Nanobody replacements against an Enterococcus DUF3850 protein

The target, a DUF3850 domain-containing protein from Enterococcus sp. 9E7_DIV0242: MSLTKKLGERRVHQLKTDPEWFKDARRGVKKFEIRSNDRDFCKGDIVILEEYNRETKEYSGESIIVEVIYICDFEQKHNNIVFGFEKLYHCTGLTAI

The starting binder, a nanobody: QVQLQESGGGLVQAGGSLRLSCAASAAGVKILLQGWYRQAPGKERAAAAAASPSGSASAADSVKGRFTISRDNAKNTVYLQMNSLKPEDTAVYYCAAIVKGSPLTFYWGQGTQVTVSS

Folding the sequences together gives this model.
């Protein structure tokens, strides 16, 4: 409730991302996600996009950390949302949580 | 919780160097990633560099070869060695950390100003 000058704190979500879409997000071309809003995504949340192959059931070990900067549910099916994001980091080795 | 304290910012001439430090008060917590991002006036925040306790490190293309990140796991501290500084490196540099928990939590510090004069 009270703001401090010392530290910001944000919720973090982990999302599996198909290799093709992960590649586009890593390159900076894809700047949004369409997801079921089962996580109550909010502007300011942090998302770890984890490259995951659903056929092999394997993580590549690559991740992109993004900040949610925009939320929209216009013209979406029930309980779906689109969130826009800004890339913060590209990381290796975060999938072993 | 986790508190992040940045230091080492300041004014430097183009071509010069600075070393930033970020200490995390992390007793009883597990840090998964600790790194730096920066925000120049009127621009969006951009990643600079990050390191994990396992030794993985990454840096943005715009600073590769000039910035080197390192981590002291015993002190939960990351260091950003910034060499060959350019005026476009002028920004507030924020330390950030991802901390294991349920849920995972992202923390960031108050920032330290780096100003590079021509």
């Amino acid at each position: 409730m009270s703001l401090t000058k010392k530290l910001g704190e944000r919720r973090v979500h982990q999302l599996k991302t198909d290799p093709e879409w992960f590649k586009d997000a890593r390159r900076g071309v894809k700047k949004f996600e369409i997801r079921s809003n089962d996580r109550d995504f909010c502007k300011g949340d942090i998302v770890i996009l984890e490259e995951y192959n659903r056929e092999t059931k394997e993580y590549s070990g690559e991740s992109i950390i993004v900040e949610v900067i925009y939320i929209c549910d216009f013209e979406q099916k029930h309980n779906n949302i689109v969130f826009g994001f800004e890339k913060l980091y590209h990381c290796t080795g975060l999938t072993a949580i | 919780q986790v508190q992040l304290q940045e230091s080492g910012g300041g004014l430097v001439q183009a071509g010069g160097s600075l070393r930033l430090s970020c200490a995390a008060s992390a007793a009883g917590v597990k840090i998964l990633l600790q790194g730096w991002y920066r925000q120049a006036p009127g621009k969006e925040r951009a990643a600079a560099a990050a390191a994990s306790p396992s030794g993985s490190a990454s840096a943005a293309d715009s600073v590769k070869g000039r910035f080197t990140i390192s981590r002291d796991n015993a002190k939960n501290t990351v260091y950003l060695q910034m060499n060959s500084l350019k005026p476009e490196d002028t920004a507030v540099y924020y330390c950030a950390a991802i901390v294991k928990g349920s849920p995972l939590t992202f923390y960031w510090g108050q920032g330290t100003q780096v100003t590079v004069s021509s």

The site spans the target's strand residues G8–V12 and Q14, the hydrophobic I46, I48 and I65, and the stretch from L88 to T95. The binder's CDR3 and following framework pair backbone to backbone with target G8, R10 and V12, while CDR1, CDR2 and other framework residues gather around target L88–L94. Numbering is sequential along each chain and follows no antibody scheme.

All structures and effects described here come from a computed model and have not been checked by experiment. Each step makes replacements in the binder's parent sequence, the best design so far, and is compared with it.

1. Q: What do S56Y and Y107R do to binding? A: They leave predicted binding about the same. In CDR2, Y56 rests against target T92, which serine only grazed. In CDR3, R107 forms a salt bridge with target E9, where tyrosine made little contact. The added contacts bring no net benefit, and the parent sequence stays.

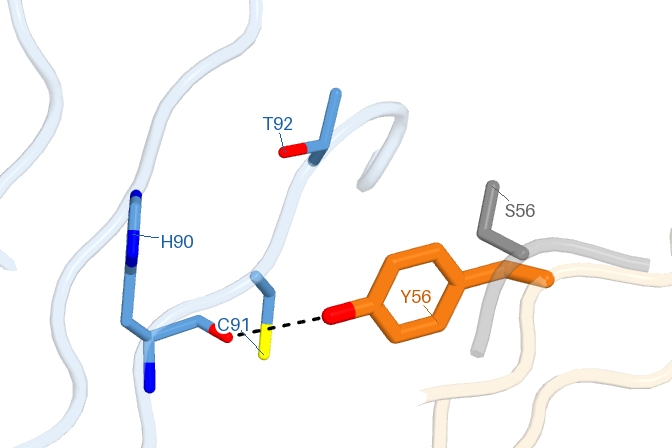
S56Y beside target H90, C91 and T92, with the old side chain gray, the new one orange and target residues blue. Each close-up shows one of several predicted models, with close polar atoms joined by dashes; a bond that most other predictions lack is treated as absent in the text.

2. Q: Is I98W harmful or helpful? A: Harmful, according to the model. The binder's I98, in CDR3, lies against target I65, but with tryptophan there the binder has no reliable placement. The large ring may not fit this hydrophobic patch. I98 is kept.

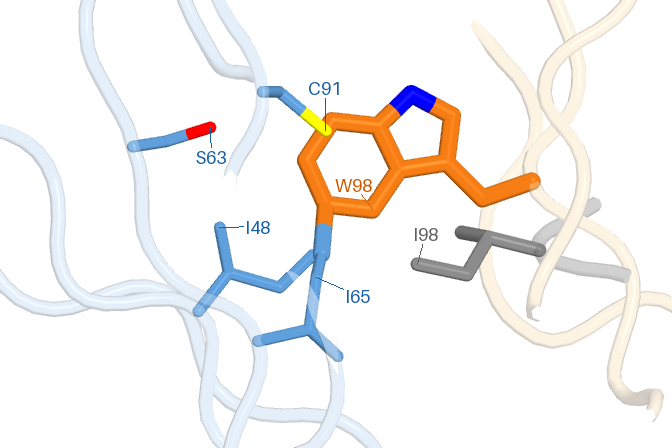
I98W with target I48, S63, I65 and C91.

3. Q: Might the T105W, F106L variant be expected to bind more poorly? A: Yes, poorer binding is expected. In the parent's CDR3, T105 contacts target E9, while F106 hydrogen-bonds to the backbone of target R10 and presses against R10 and I46. The variant's position is uncertain, and neither replacement can be blamed alone. Both are dropped.

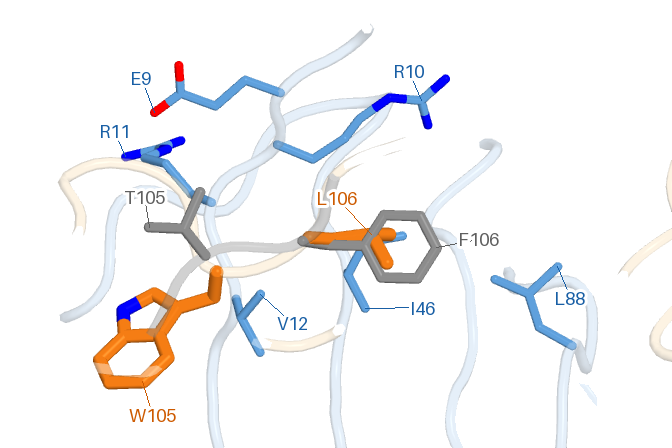
F106L and T105W laid onto the parent's pose, with target E9–V12, I46 and L88.

4. Q: With K100R and L104M, does the binder hold onto the target any differently? A: Yes, it is predicted to hold on better. R100, like the lysine before it, only brushes target I97. M104 keeps leucine's backbone bond to target V12 and its packing on V12 and Q14, and also reaches I97. Binder R45 no longer sits close to the like-charged target R10. Methionine's flexible chain may help, but these CDR3 replacements are not tested separately. Both enter the parent sequence.

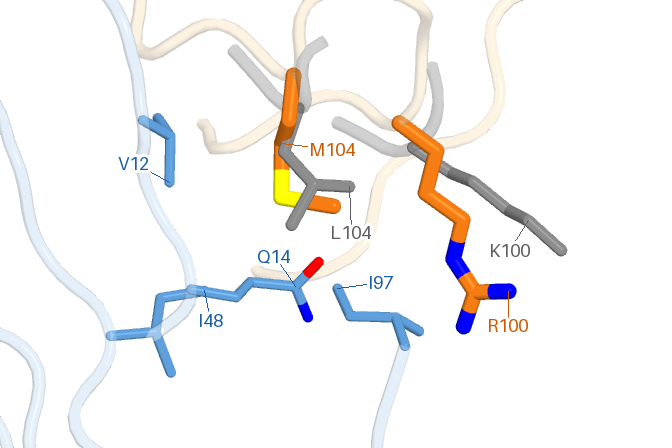
L104M and K100R with target V12, Q14, I48 and I97.

5. Q: What's the likely effect of S58P? A: Likely a loss in binding. Serine at this CDR2 position hydrogen-bonds to the backbone of target H90, which proline scarcely meets. Binder S56 also loses its bond to the backbone of target T92. Proline has no polar side chain and restricts the backbone, which could explain both losses. The parent is unchanged.

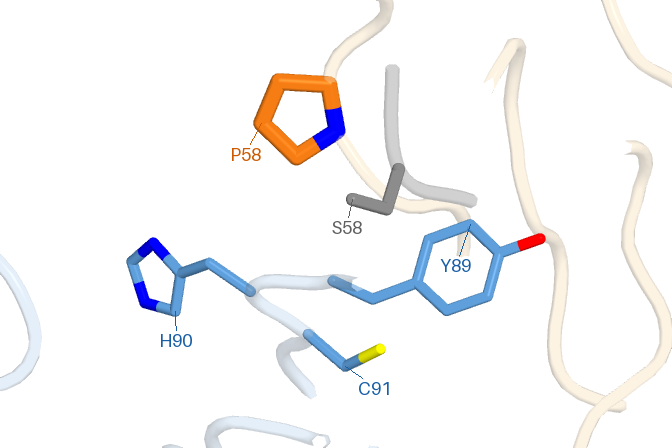
S58P with target Y89, H90 and C91.

6. Q: What does S58D do to binding? A: It enhances predicted binding. Aspartate preserves serine's hydrogen bond to the target's H90 backbone and adds contact with Y89. Together with step 5, this suggests that the position favors a compact polar group able to bond to the target's main chain. D58 is carried forward.

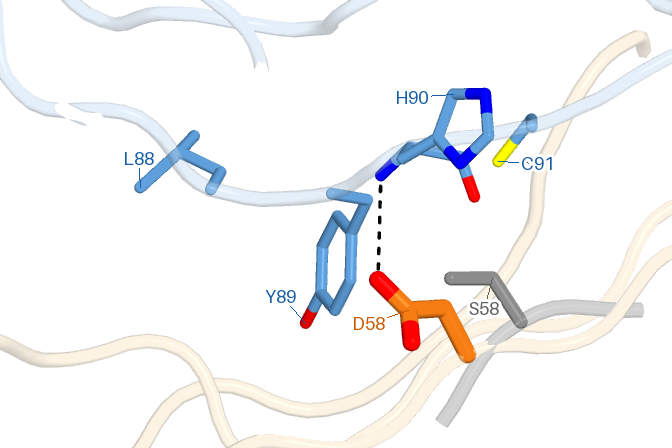
S58D with target L88, Y89, H90 and C91.

7. Q: Are A50Y and I98P harmful or helpful? A: Very harmful, the model suggests. In the parent, A50 in CDR2 sits against target Y89 and I98 contacts target V12. The variant finds no dependable pose. Tyrosine adds bulk and proline could distort CDR3, but this step cannot separate the two. Neither is kept.

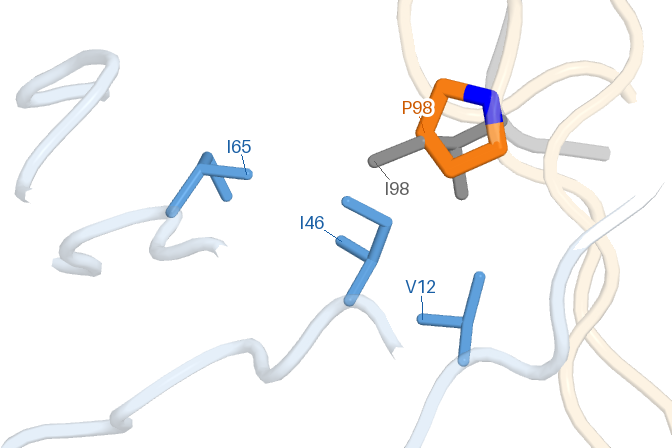
I98P laid onto the parent's pose, with target V12, I46 and I65.

8. Q: Might the S52T, A57T variant be expected to bind more poorly? A: No; it should bind better. In CDR2, S52 only skimmed target L94, whereas T52 settles against target C91. T57 lightly touches target H90, where alanine had no lasting contact, and binder L32 gains packing on L94. These modestly larger side chains may fill the interface more snugly, though their separate shares are unknown. Both join the parent sequence.

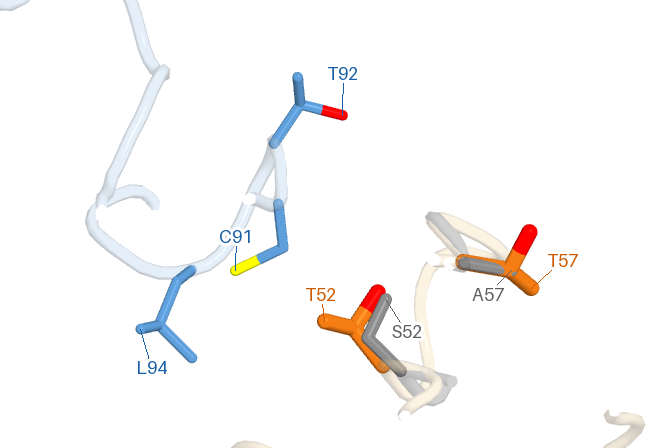
S52T and A57T with target C91, T92 and L94.

9. Q: If we swap in F106E, does the binder hold on any differently? A: Yes, its predicted hold is far weaker. Phenylalanine lies against target R10 and I46, while the glutamate variant cannot be placed with confidence. Pairing an acid with R10 might look attractive, but a charge is probably a poor substitute for a ring covering hydrophobic I46. F106 stays.

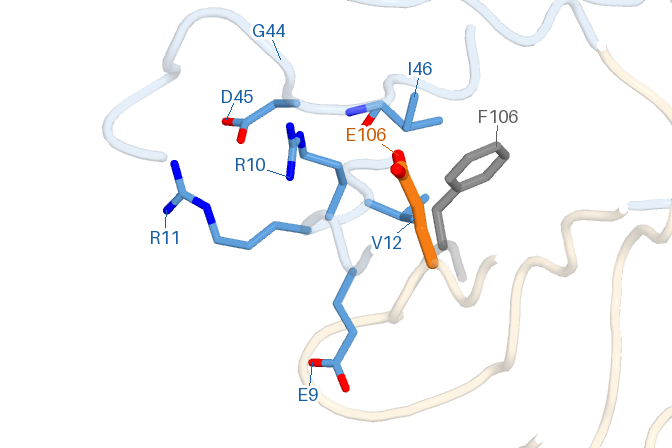
F106E laid onto the parent's pose, with target E9–V12 and G44–I46.

10. Q: What's the likely effect of P53Q? A: Likely no real change in binding. This CDR2 proline has no consistent target contact, and glutamine only grazes target L94, which binder T52 now also contacts. Position 53 seems peripheral, and the parent is retained.

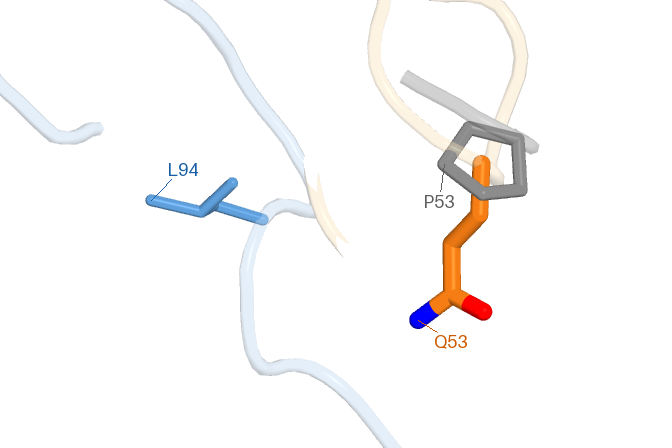
P53Q with target L94.

11. Q: What do M104S and F106W do to binding? A: They severely impair predicted binding. Both positions belong to the CDR3 stretch paired with the target's strand, with M104 on target V12 and Q14 and F106 on R10 and I46. The variant has no trustworthy pose. Serine gives up hydrophobic surface while tryptophan demands more room, and either could contribute. Both are discarded.

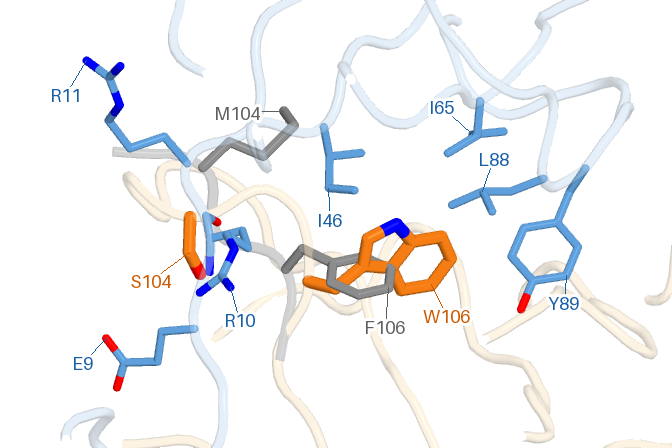
F106W and M104S laid onto the parent's pose, with target E9–R11, I46, I65, L88 and Y89.

12. Q: Is A50Y on its own harmful or helpful? A: Very harmful, by prediction. Alanine contacts only target Y89, whereas tyrosine also reaches H90 and C91 and bonds to the H90 backbone. However, binder L32, T52 and S56 lose their packing on target L94, C91 and T92, respectively. The ring seems to push its neighbors off the target, which may also bear on step 7. A50 remains.

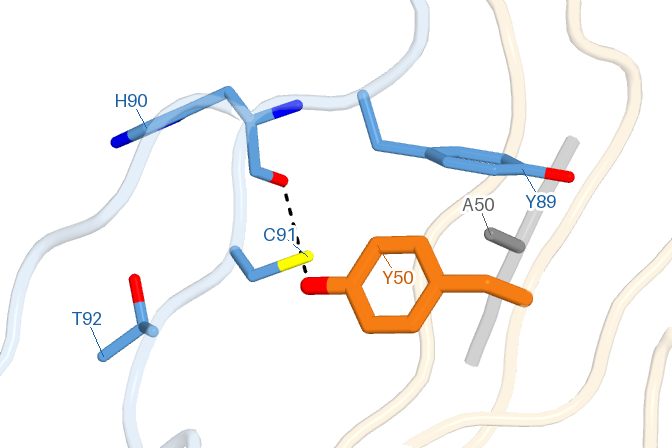
A50Y with target Y89, H90, C91 and T92.

13. Q: Might the T52N, T105D variant be expected to bind more poorly? A: Yes, much poorer binding is expected. The parent's T52 rests on target C91 and its T105 on target E9, while the variant's placement is unresolved. Asparagine lacks threonine's methyl group, and aspartate could be repelled by E9, but neither explanation is isolated. Both threonines stay.

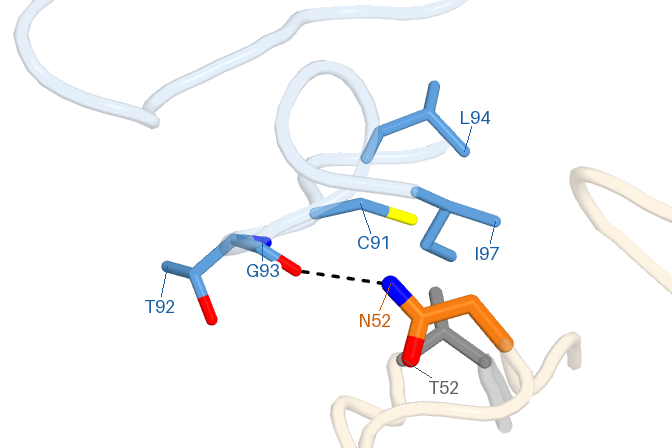
T52N with target C91–L94 and I97.

14. Q: With I98V and F106W, does the binder hold on any differently? A: Yes, it loses some hold in the model. The shorter V98 gives up isoleucine's contact with target I65 and just brushes I48. W106 keeps phenylalanine's backbone bond and its contacts with target R10 and I46, and extends to L88 and Y89. Tryptophan can therefore be accommodated, but the pair is still unfavorable, perhaps through lost packing at position 98. Neither is adopted.

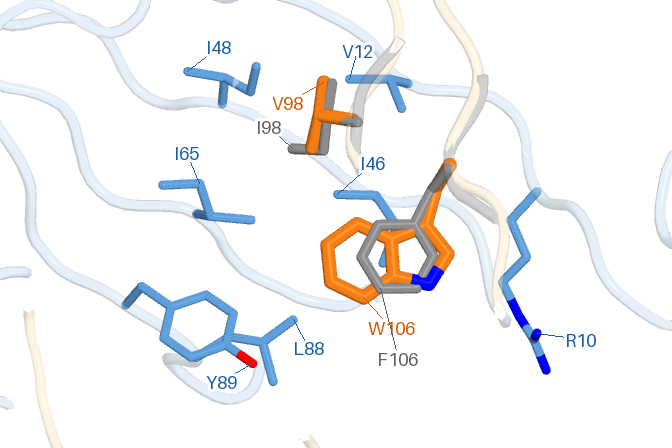
F106W and I98V with target R10, V12, I46, I48, I65, L88 and Y89.

15. Q: What's the likely effect of R100L and F106I? A: Likely a large loss in binding. No convincing pose emerges. The parent's R100 hardly touches target I97, whereas F106 is well seated on target R10 and I46. Losing the flat aromatic ring is a plausible cause, consistent with steps 3 and 9, although R100L may contribute. The parent stands.

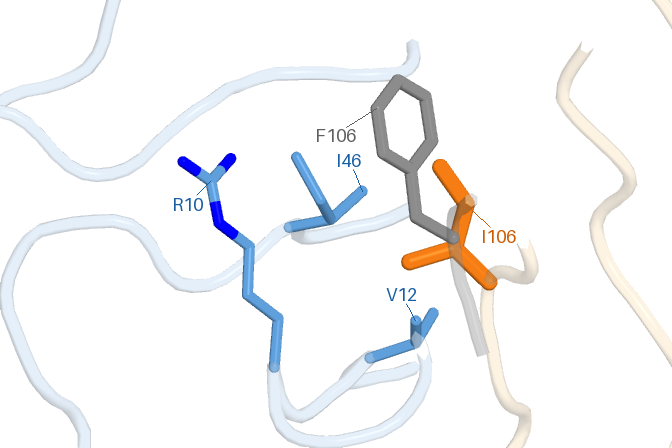
F106I with target R10, V12 and I46.

16. Q: What does L33Y do to binding? A: It greatly impairs predicted binding. Tyrosine keeps this CDR1 leucine's contacts with target I65 and Y89 and adds C91, and binder Y37 gains contact with target L88. Meanwhile binder L32 comes off target L94, and binder W108 off target E9. The larger ring may shift how the whole binder sits. L33 is kept.

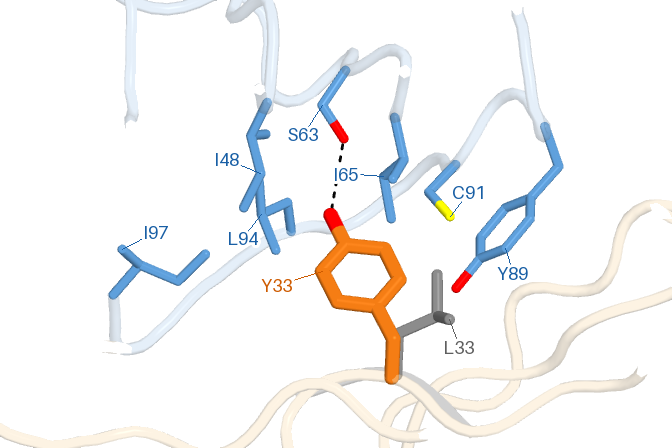
L33Y with target I48, S63, I65, Y89, C91, L94 and I97.

17. Q: Is V29Y harmful or helpful? A: Helpful, according to the model. Neither valine nor tyrosine at this CDR1 position makes sustained contact with the target, so the contacts do not explain the gain. Y29 enters the parent sequence.

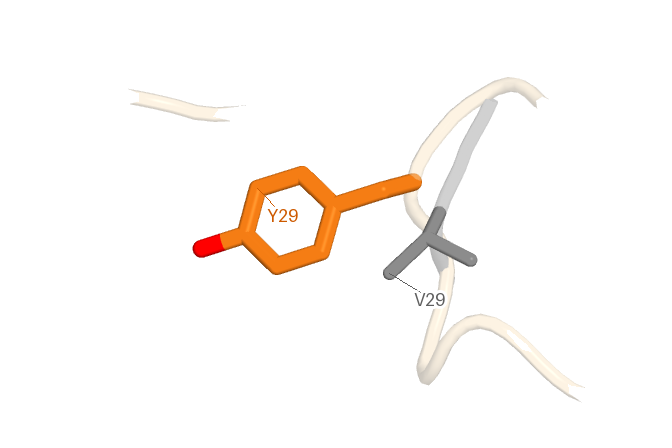
V29Y, with no target residue close enough to be drawn.

18. Q: Might the I98V, T105H variant be expected to bind more poorly? A: Yes, weaker binding is expected. H105 keeps threonine's packing on target E9 and adds a hydrogen bond to it, but V98 again trades contact with target I65 for a light touch on I48. The shared loss here and in step 14 points toward I98V, though it is never tested alone. Neither replacement is kept.

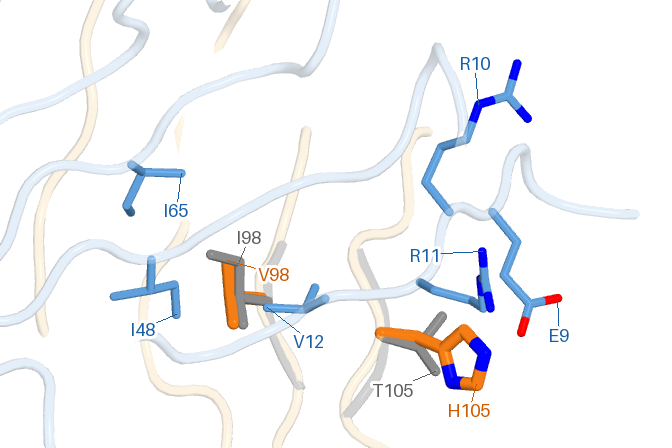
T105H and I98V with target E9–V12, I48 and I65.

The best design is the parent sequence from step 17, carrying V29Y, S52T, A57T, S58D, K100R and L104M. It is predicted to bind far better than the starting binder, and its interface is modelled with confidence.

Final sequence: QVQLQESGGGLVQAGGSLRLSCAASAAGYKILLQGWYRQAPGKERAAAAAATPSGSTDAADSVKGRFTISRDNAKNTVYLQMNSLKPEDTAVYYCAAIVRGSPMTFYWGQGTQVTVSS

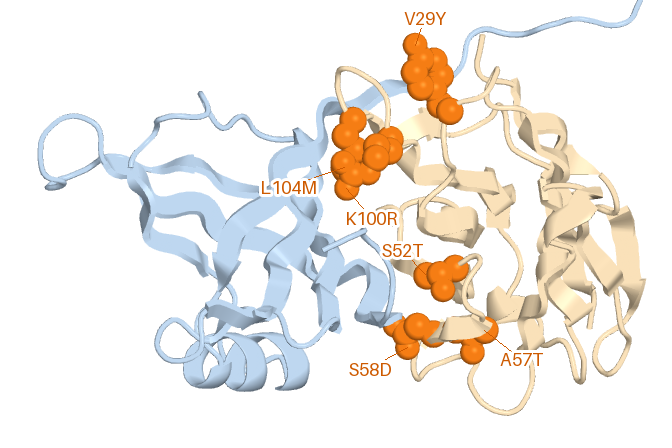
The final complex, with the target pale blue, the binder pale orange and side chains that differ from the start as orange spheres.

The predictions favor a binder whose M104, F106 and W108 pair with the backbone of target V12, R10 and G8. Position 104 suits a flexible hydrophobic side chain, 106 a phenylalanine over target R10 and I46, and 98 an isoleucine that reaches target I65. Every variant altering 98 or 106 fares worse, though most carry a second replacement. Threonine remains the preferred residue at 105, beside target E9.

Along target Y89–L94, the predictions favor a close fit from modest side chains: leucine at binder positions 32 and 33, alanine at 50, threonine at 52 and 57, and aspartate at 58 for the bond to the target's H90 backbone. Tyrosine at 29 is favored for reasons that remain unclear. The predictions argue against tyrosine at 33 or 50, tryptophan at 98, proline at 58 and glutamate at 106. A new contact is no guarantee of a predicted gain, especially when neighboring residues lose theirs.